User: The target is adenylate kinase from Paenibacillus: MRKIIFVGGIHGVGKTYLCKEICKEIDLPHFSASQLIRKQKEEEMSALKNVTDVKANQAALIMAINNLMIDTPSLLLDGHFCILNREGEIEGVPTETFERMEVACFLVITDEPEKIRARLKARDNIEYSIEMLDNFQSEEISYAKQLSKISKVPLLIHKSRDDRKNLYNFINDNIYI

The starting design is a 63-residue minibinder: MTLEERLEEARRASRTEEEARRAFRALWEEAAQNPSMASFPWAGHDLSYEEMLELFLEDWRAQ

Computed backbone of the complex, before any changes:
């Protein structure tokens, strides 16, 4: 049974970069949920609509994970605990999705909204609302805590620029059981 | 009108790729500043502006 370390954090928190640094320190394969979903749903009629179909995307993610051809017992999967639905409402990824993945532990990457905004401005050249970023991050953290409590899966909340020793210890403690 | 409906309308109304690019950027900029329009298709995905634009253009070319 593969042990998934699920890494959340909102858009612009530096999650993908941090995941790559984790994989340099700990010998783990790293996958992005969005990239797995896109690859699984390739050849569908509307590429943009495919990204926004919450229910279909969760099924596609599970199929993509099951189809992975890796030999390692654990993997790092970056994604989101909360999503925006088609109505623009913040919605938690169904708990069943995380149960079907058999997640071993949760990690939420956070940062100050101002720094998240600056990273997104540098990447996209677009000014994002700090209020929007703060609200979305708050919901991400809150849902991750609720999910951890309900599922009895360990959770670590890590601020992006903090020392990583506790982060590495947390991951190692959960991949060698 | 939802952001998804506005994107669909912009896609169908754009006659050149340049028009499609401009329409997408205008909607993205509006949505980036308005929490009630925070229905970016990027929810649940960590896609950049460029990656989302390319999905939109892919749909535009296929129509």
């Amino acid at each position: 049974m593969r042990k998934i370390i699920f890494v959340g954090g909102i858009h612009g928190v530096g999650k993908t970069y941090l995941c790559k640094e984790i994989c340099k320190e700990i010998d783990l394969p790293h996958f992005s949920a969005s990239q797995l979903i896109r690859k699984q749903k390739e050849e569908e009629m509307s590429a943009l609509k495919n990204v926004t179909d919450v229910k279909a995307n969760q099924a596609a993610l599970i199929m993509a994970i099951n189809n992975l051809m890796i030999d390692t017992p654990s993997l790092l999967l970056d994604g989101h605990f909360c999503i925006l639905n088609r109505e623009g409402e913040i919605e938690g990824v169904p708990t069943e999705t995380f149960e079907r993945m058999e997640v071993a532990c949760f990690l939420v990457i956070t940062d100050e909204p101002e720094k998240i905004r600056a990273r997104l401005k540098a990447r996209d050249n677009i000014e994002y609302s700090i209020e929007m970023l703060d609200n979305f991050q708050s919901e991400e953290i809150s849902y991750a805590k609720q999910l951890s409590k309900i599922s009895k899966v360990p959770l670590l909340i890590h601020k992006s620029r903090d020392d990583r020793k506790n982060l590495y210890n947390f991951i190692n403690d959960n991949i060698y059981i | 009108m939802t952001l998804e409906e506005r994107l669909e309308e912009a896609r169908r109304a754009s006659r050149t790729e340049e028009e499609a690019r401009r329409a997408f950027r205008a909607l993205w900029e509006e949505a980036a500043q308005n929490p009630s329009m925070a229905s970016f298709p990027w929810a649940g995905h960590d896609l950049s502006y460029e990656e989302m634009l390319e999905l939109f253009l892919e749909d535009w070319r296929a129509q």

How does it sit?

Reply: Every structure here, and every verdict on binding, is computed rather than measured. Binder helix 2 lies along the target loop from Asn125 to Ser129, while helix 4 meets target Ser46, Ala47, Leu48 and Val51. The binder loop preceding helix 4 reaches toward target His11.

User: Binder Gln33 hydrogen-bonds to target Glu127's backbone, while binder Pro41 has no steady partner. Binder Leu47 and Leu55 share target Val51 and meet its Arg38 and Ala47, respectively. Would p.Gln33Phe/p.Pro41Asp/p.Leu47Lys/p.Leu55Phe make binding worse or better?

Reply: Worse, by prediction, so the start remains the parent, the best design so far. No reliable pose emerges, and no single replacement can be blamed.

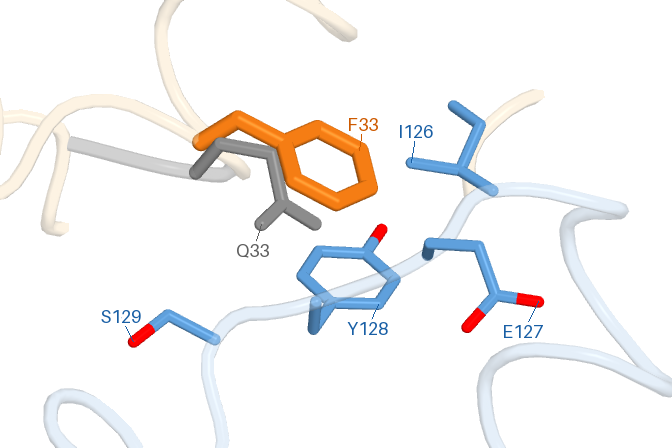
The p.Gln33Phe variant is laid onto the parent's pose, with the old side chain gray, the new one orange and target Ile126 to Ser129 blue. Each close-up shows one of several predicted models, with close polar atoms joined by dashes; the text counts only contacts that most of the models share.

User: Binder Ser39, Trp42 and Ala43 only graze the target. Binder Asp46 hydrogen-bonds to target His11, near the target's like-charged Asp78. Does p.Ser39Tyr/p.Trp42Ser/p.Ala43Phe/p.Asp46Trp bind less well than the parent?

Reply: No, about as well in the prediction, and the parent stays. The pose shifts: binder Tyr39 meets target Leu84, Gly88 and Ile90, and binder Trp46 meets target Ser34, Ile37, His80 and Ile83. Losses, including binder Glu4's salt bridge to target Arg86, may offset this packing.

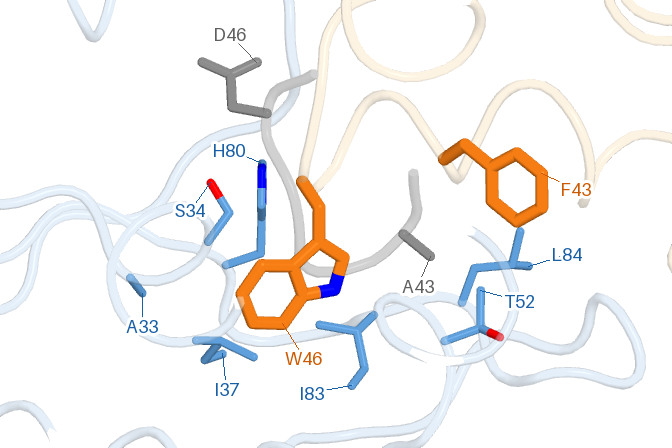
Replacements p.Asp46Trp/p.Ala43Phe appear with target Ser34, Ile37, His80 and Leu84.

User: Binder Ala31 and Ala38 brush target Met132, binder Pro41 lacks a partner, and binder Tyr49 contacts target Asp124 and Ile126. How would binding shift with p.Ala31Gly/p.Ala38Gly/p.Pro41Ile/p.Tyr49His?

Reply: It is predicted to strengthen, and all four carry forward. Binder His49 keeps the tyrosine's contacts. Binder Ile41 rests against target Tyr128 and hydrogen-bonds through its backbone to target His11, while binder Trp42 gains target Leu133. Added hydrophobic packing may help, though this step isolates no replacement.

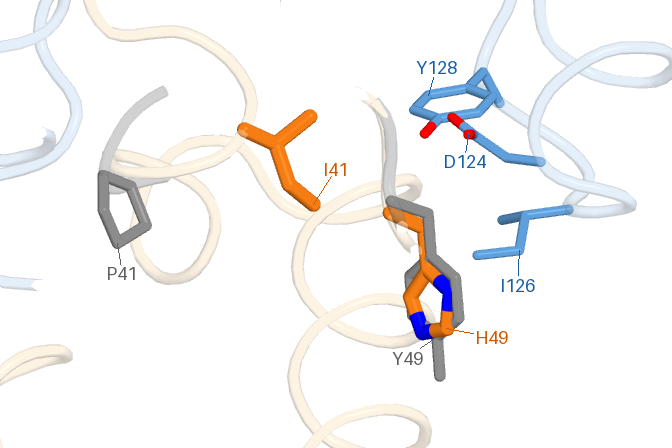
Replacements p.Pro41Ile/p.Tyr49His appear with target Asp124, Ile126 and Tyr128, the old binder laid onto the new pose.

User: Binder Ser36 skims target Glu87 and Gly88. Is binding impaired by p.Ser36Arg?

Reply: Not at all; predicted binding is enhanced, making this the parent. The arginine also only skims the surface, but binder Trp42 gains a backbone-to-backbone hydrogen bond with target Leu84. Binder Ile41 and Phe56 lose their packing on target Tyr128 and Leu48. The new bond, or positive charge near target Glu87, may outweigh that.

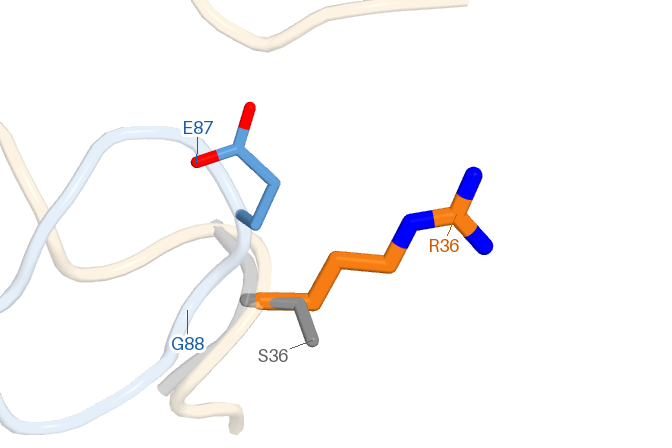
Replacement p.Ser36Arg appears with target Glu87 and Gly88.

User: Binder Phe24 grazes target Leu48, and binder Ile41 grazes target His11 and Tyr128. Binder Ser39 and Leu47 rest on target Leu84 and Val51, respectively. After p.Phe24Met/p.Ser39Phe/p.Ile41Tyr/p.Leu47Ala, how well does it bind?

Reply: Far less well, as modelled. In a shifted pose, binder Tyr41 meets target Leu84 and Phe136, but the other three touch little or nothing. Binder Trp42 loses target His11, Tyr128 and the Leu84 bond, suggesting that the replacements together unseat the binder's loop.

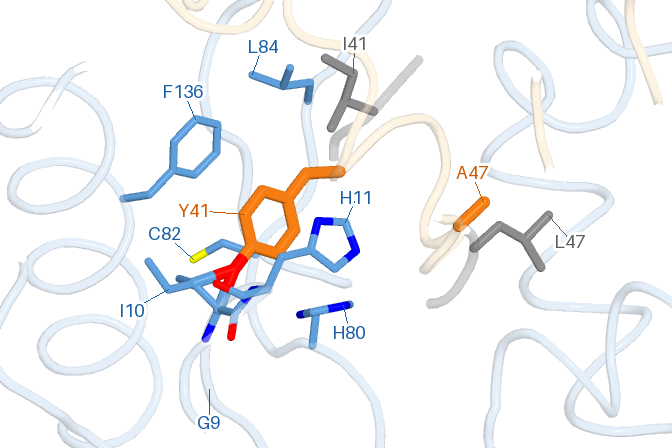
Replacements p.Ile41Tyr/p.Leu47Ala appear with target His11, Leu84 and Phe136, the old binder laid onto the new pose.

User: Binder Trp28 lies against target Ile126 and hydrogen-bonds to target Tyr128. Hypothetically, would p.Trp28Val make binding worse or better?

Reply: Far worse, by prediction, with no dependable pose. Valine lacks both the broad ring and its hydrogen-bond donor, which probably anchor helix 2 here.

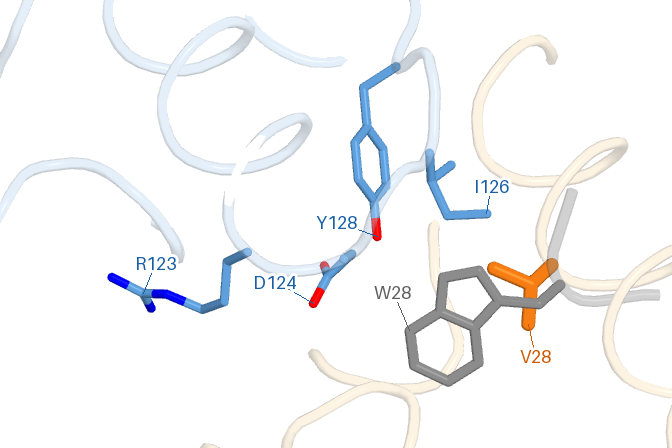
Replacement p.Trp28Val appears with target Ile126 and Tyr128.

User: Binder Ser39 touches target Leu84, binder His45 and Leu47 touch target Val51, and binder Asp59 hydrogen-bonds to target Ser46 and the backbone of Ala47 and Leu48. Does p.Ser39Ala/p.His45Gly/p.Leu47Met/p.Asp59Ala bind less well than the parent?

Reply: Yes, far less well in the prediction. Binder Ala59 loses the whole network, and binder Ala39 merely brushes the target. Binder Gly45 keeps a backbone bond to target His11 and binder Met47 meets target Arg38, but both leave target Val51. Binder Trp42 loses contacts too. Any of these losses could contribute.

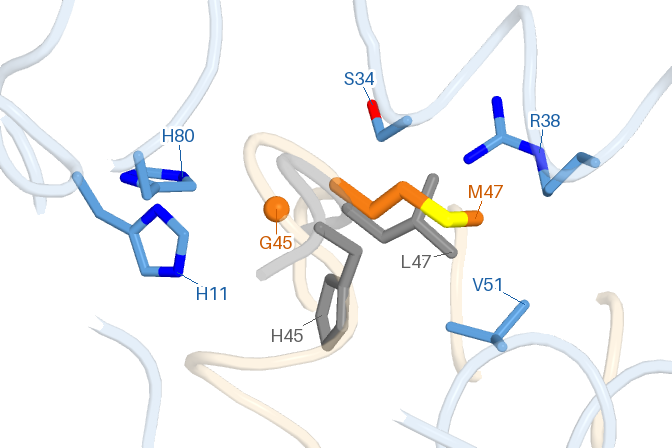
Replacements p.His45Gly/p.Leu47Met appear with target His11, Arg38 and Val51.

User: Binder Ala32 sits against target Tyr128 and shares a backbone hydrogen bond with target Ser129. How would binding shift with p.Ala32Trp?

Reply: It is expected to weaken greatly. The binder cannot be placed with confidence; tryptophan is probably too large where the backbones approach so closely.

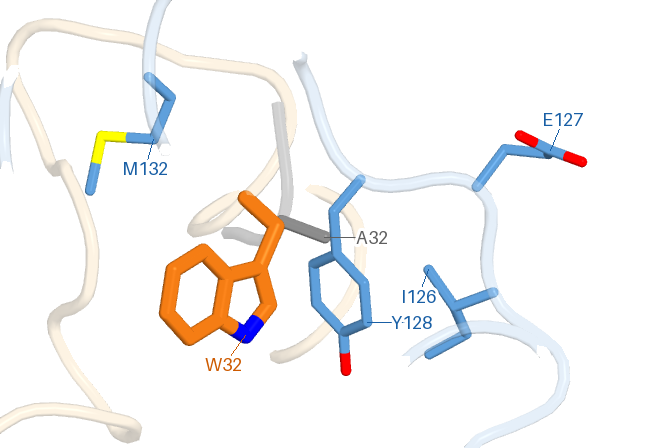
Replacement p.Ala32Trp appears with target Ile126, Tyr128 and Met132.

User: Binder Asp46 now hydrogen-bonds to target His80, still near target Asp78. Is binding impaired by p.Asp46Asn?

Reply: Yes, predicted binding is severely impaired. Binder Asn46 bonds to target Asp78 instead. Removing a repulsion looks helpful, but in this pose the carboxylate may suit target His80 and the target's nearby, positive Lys15. The tryptophan tolerated earlier comes with other replacements and a different pose.

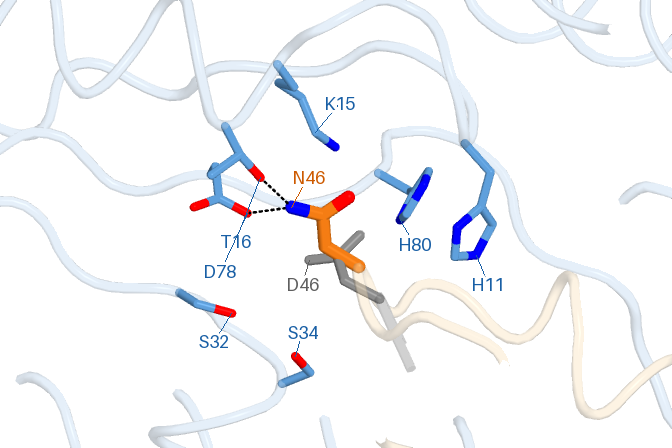
Replacement p.Asp46Asn appears with target Lys15, Asp78 and His80.

User: Binder Ala43 rests on target Thr52. After p.Ala43His, how well does it bind?

Reply: Less well, as computed. Binder His43 keeps that contact, reaches target Val54 and adds hydrogen bonds with target His11, Thr52 and Leu84. These contacts do not explain the decline.

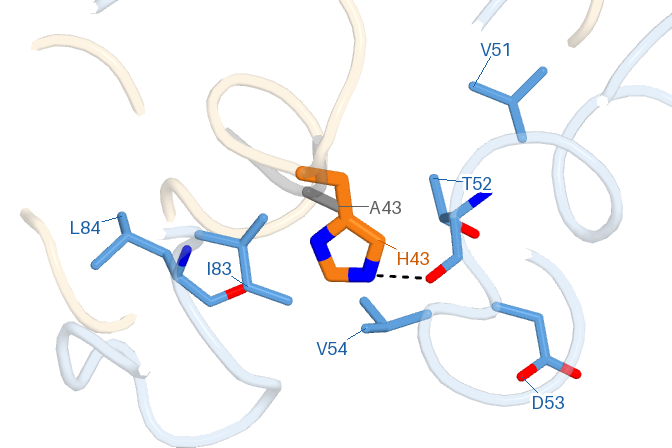
Replacement p.Ala43His appears with target Thr52, Val54 and Leu84.

User: Binder Arg36 skims target Arg86 to Gly88, binder Asp46 bonds to target His80, and binder Met52 and Leu55 cover target Leu48 and Val51. Would p.Arg36Gln/p.Asp46His/p.Met52Ile/p.Leu55Val make binding worse or better?

Reply: Far worse, by prediction, and no trustworthy pose results. Losing the carboxylate may matter, as may putting beta-branched residues into helix 4, but their effects cannot be separated.

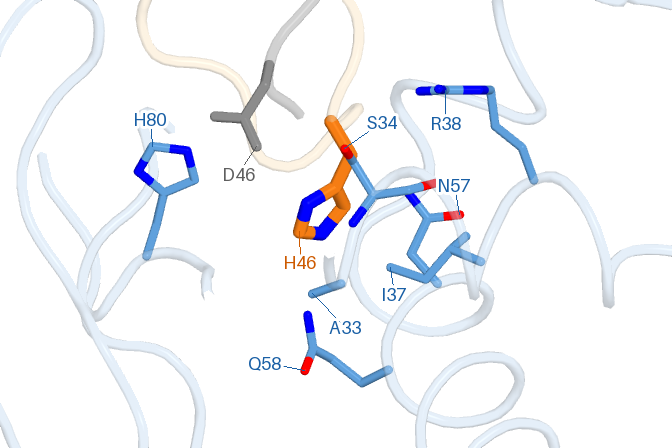
The p.Asp46His variant is laid onto the parent's pose, with target Ser34, Ile37 and His80.

User: Binder Pro35 meets target Met132, binder Gly38 and Ser39 lie by target Leu84, and binder His45 contacts target His11 and Val51. Does p.Pro35Val/p.Gly38Ala/p.Ser39Ala/p.His45Gly bind less well than the parent?

Reply: Yes, modelled binding falls sharply. The first three positions keep their contacts, but binder Gly45 loses target Val51, and binder Trp42 loses target Tyr128 and the Leu84 bond. Both steps containing p.Ser39Ala/p.His45Gly show these losses, so glycine may loosen the loop, though neither isolates it.

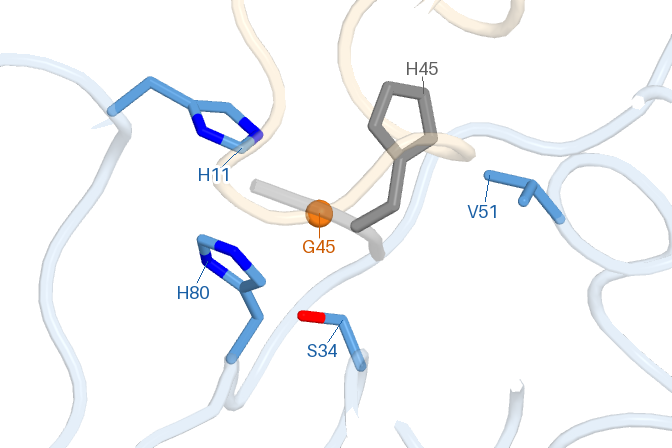
Replacement p.His45Gly appears with target His11, Val51 and His80.

User: Binder Glu4 forms a salt bridge with target Arg86, binder Phe40 and Ile41 touch only lightly, and binder Leu47 meets target Val51. How would binding shift with p.Glu4Trp/p.Phe40Tyr/p.Ile41Val/p.Leu47Pro?

Reply: It is predicted to weaken greatly, leaving the pose uncertain. Tryptophan cannot form the salt bridge and proline may distort the loop, but the cause is unresolved.

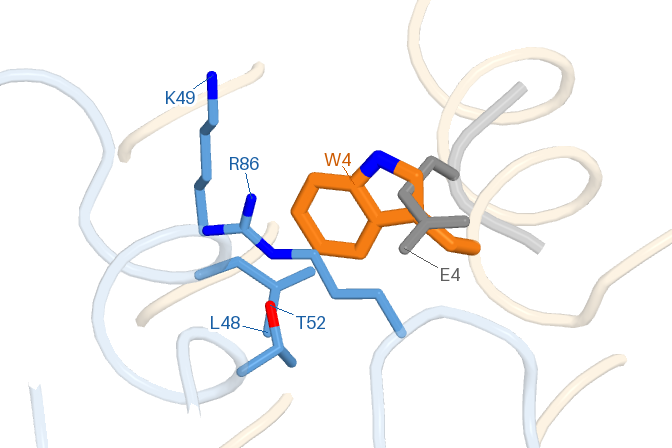
Replacement p.Glu4Trp appears with target Lys49, Thr52 and Arg86.

User: Binder Leu3 has no lasting target contact. Is binding impaired by p.Leu3Ser?

Reply: No, computed binding is enhanced, and this becomes the parent. Binder Ser3 has no steady partner either, so its contacts do not explain the gain.

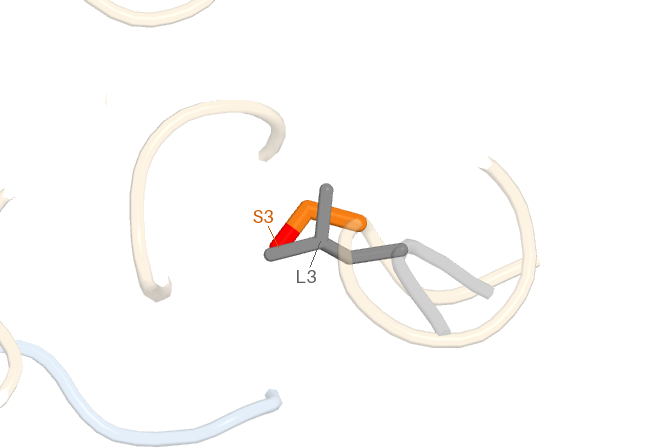
Replacement p.Leu3Ser appears with no target residue close enough to draw.

User: Binder Glu4 now forms salt bridges with target Lys49 and Arg86. After p.Glu4Asp, how well does it bind?

Reply: About as well, by prediction, so the parent keeps glutamate. The shorter aspartate retains only the bridge to target Arg86, which may suffice.

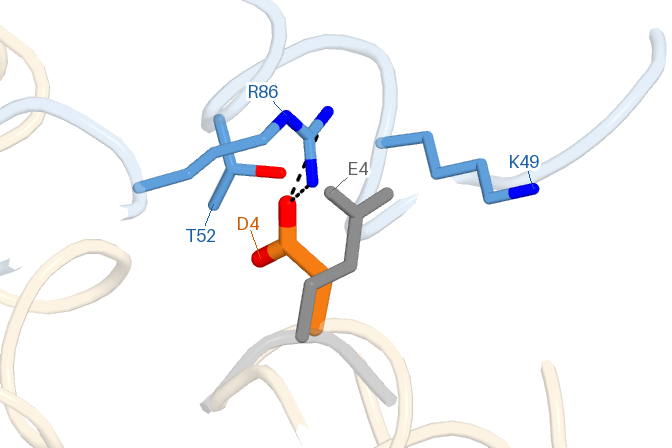
Replacement p.Glu4Asp appears with target Lys49, Thr52 and Arg86.

User: Binder Ala32 still touches target Tyr128 and bonds to target Ser129's backbone. Would p.Ala32Tyr make binding worse or better?

Reply: Far worse, as modelled. Binder Tyr32 lies against target Ile126 and Tyr128, but the backbone bond disappears, and binder Glu29 and Gln33 lose their hold on that loop. As with tryptophan, bulk probably pushes helix 2 away.

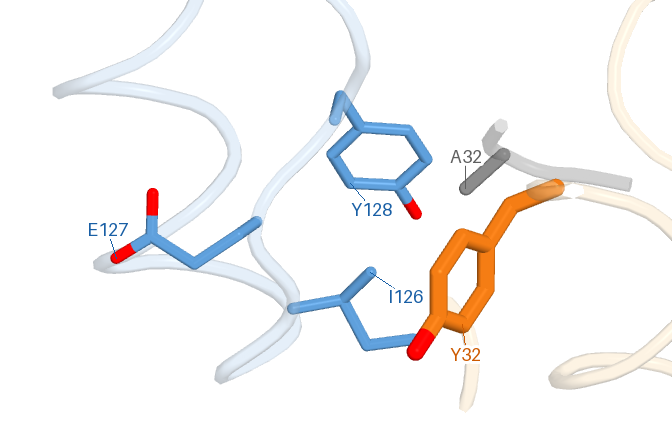
Replacement p.Ala32Tyr appears with target Ile126, Glu127 and Tyr128.

User: Which design is best overall?

Reply: The one carrying p.Leu3Ser/p.Ala31Gly/p.Ser36Arg/p.Ala38Gly/p.Pro41Ile/p.Tyr49His, which has a confidently modelled interface and is predicted to bind far better than the start: MTSEERLEEARRASRTEEEARRAFRALWEEGAQNPRMGSFIWAGHDLSHEEMLELFLEDWRAQ

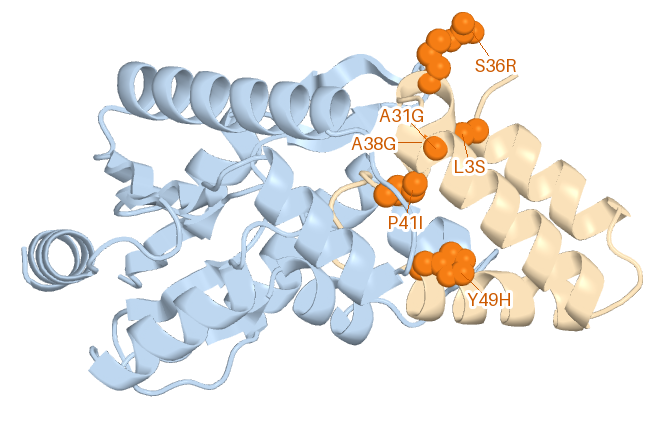
The final complex shows the target in pale blue and the binder in pale orange, with side chains that differ from the start as orange spheres.

User: What does this target want from a binder?

Reply: Against target Ile126 to Ser129, the predictions favor a large, hydrogen-bonding aromatic at binder position 28 and a small residue at 32. In the binder's loop, they favor alanine over histidine at 43, and aspartate over asparagine at 46, which in the best design pairs with target Lys15 and His80.

Other preferences rest on contacts and combined replacements, so they are less certain. Binder Trp42 nestles among target His11, Leu84, Tyr128, Met132, Leu133 and Phe136, although one shifted pose does without it. Binder His45, Leu47, Met52 and Leu55 cover the hydrophobic patch around target Val51, and binder Asp59 accepts hydrogen bonds from target Ser46 to Leu48.

At the binder's edges, the predictions favor serine at 3 and arginine at 36, and accept either acid at 4. They argue against shrinking binder Trp28, crowding position 32, neutralizing position 46 on its own, or assuming that extra contacts always raise predicted affinity.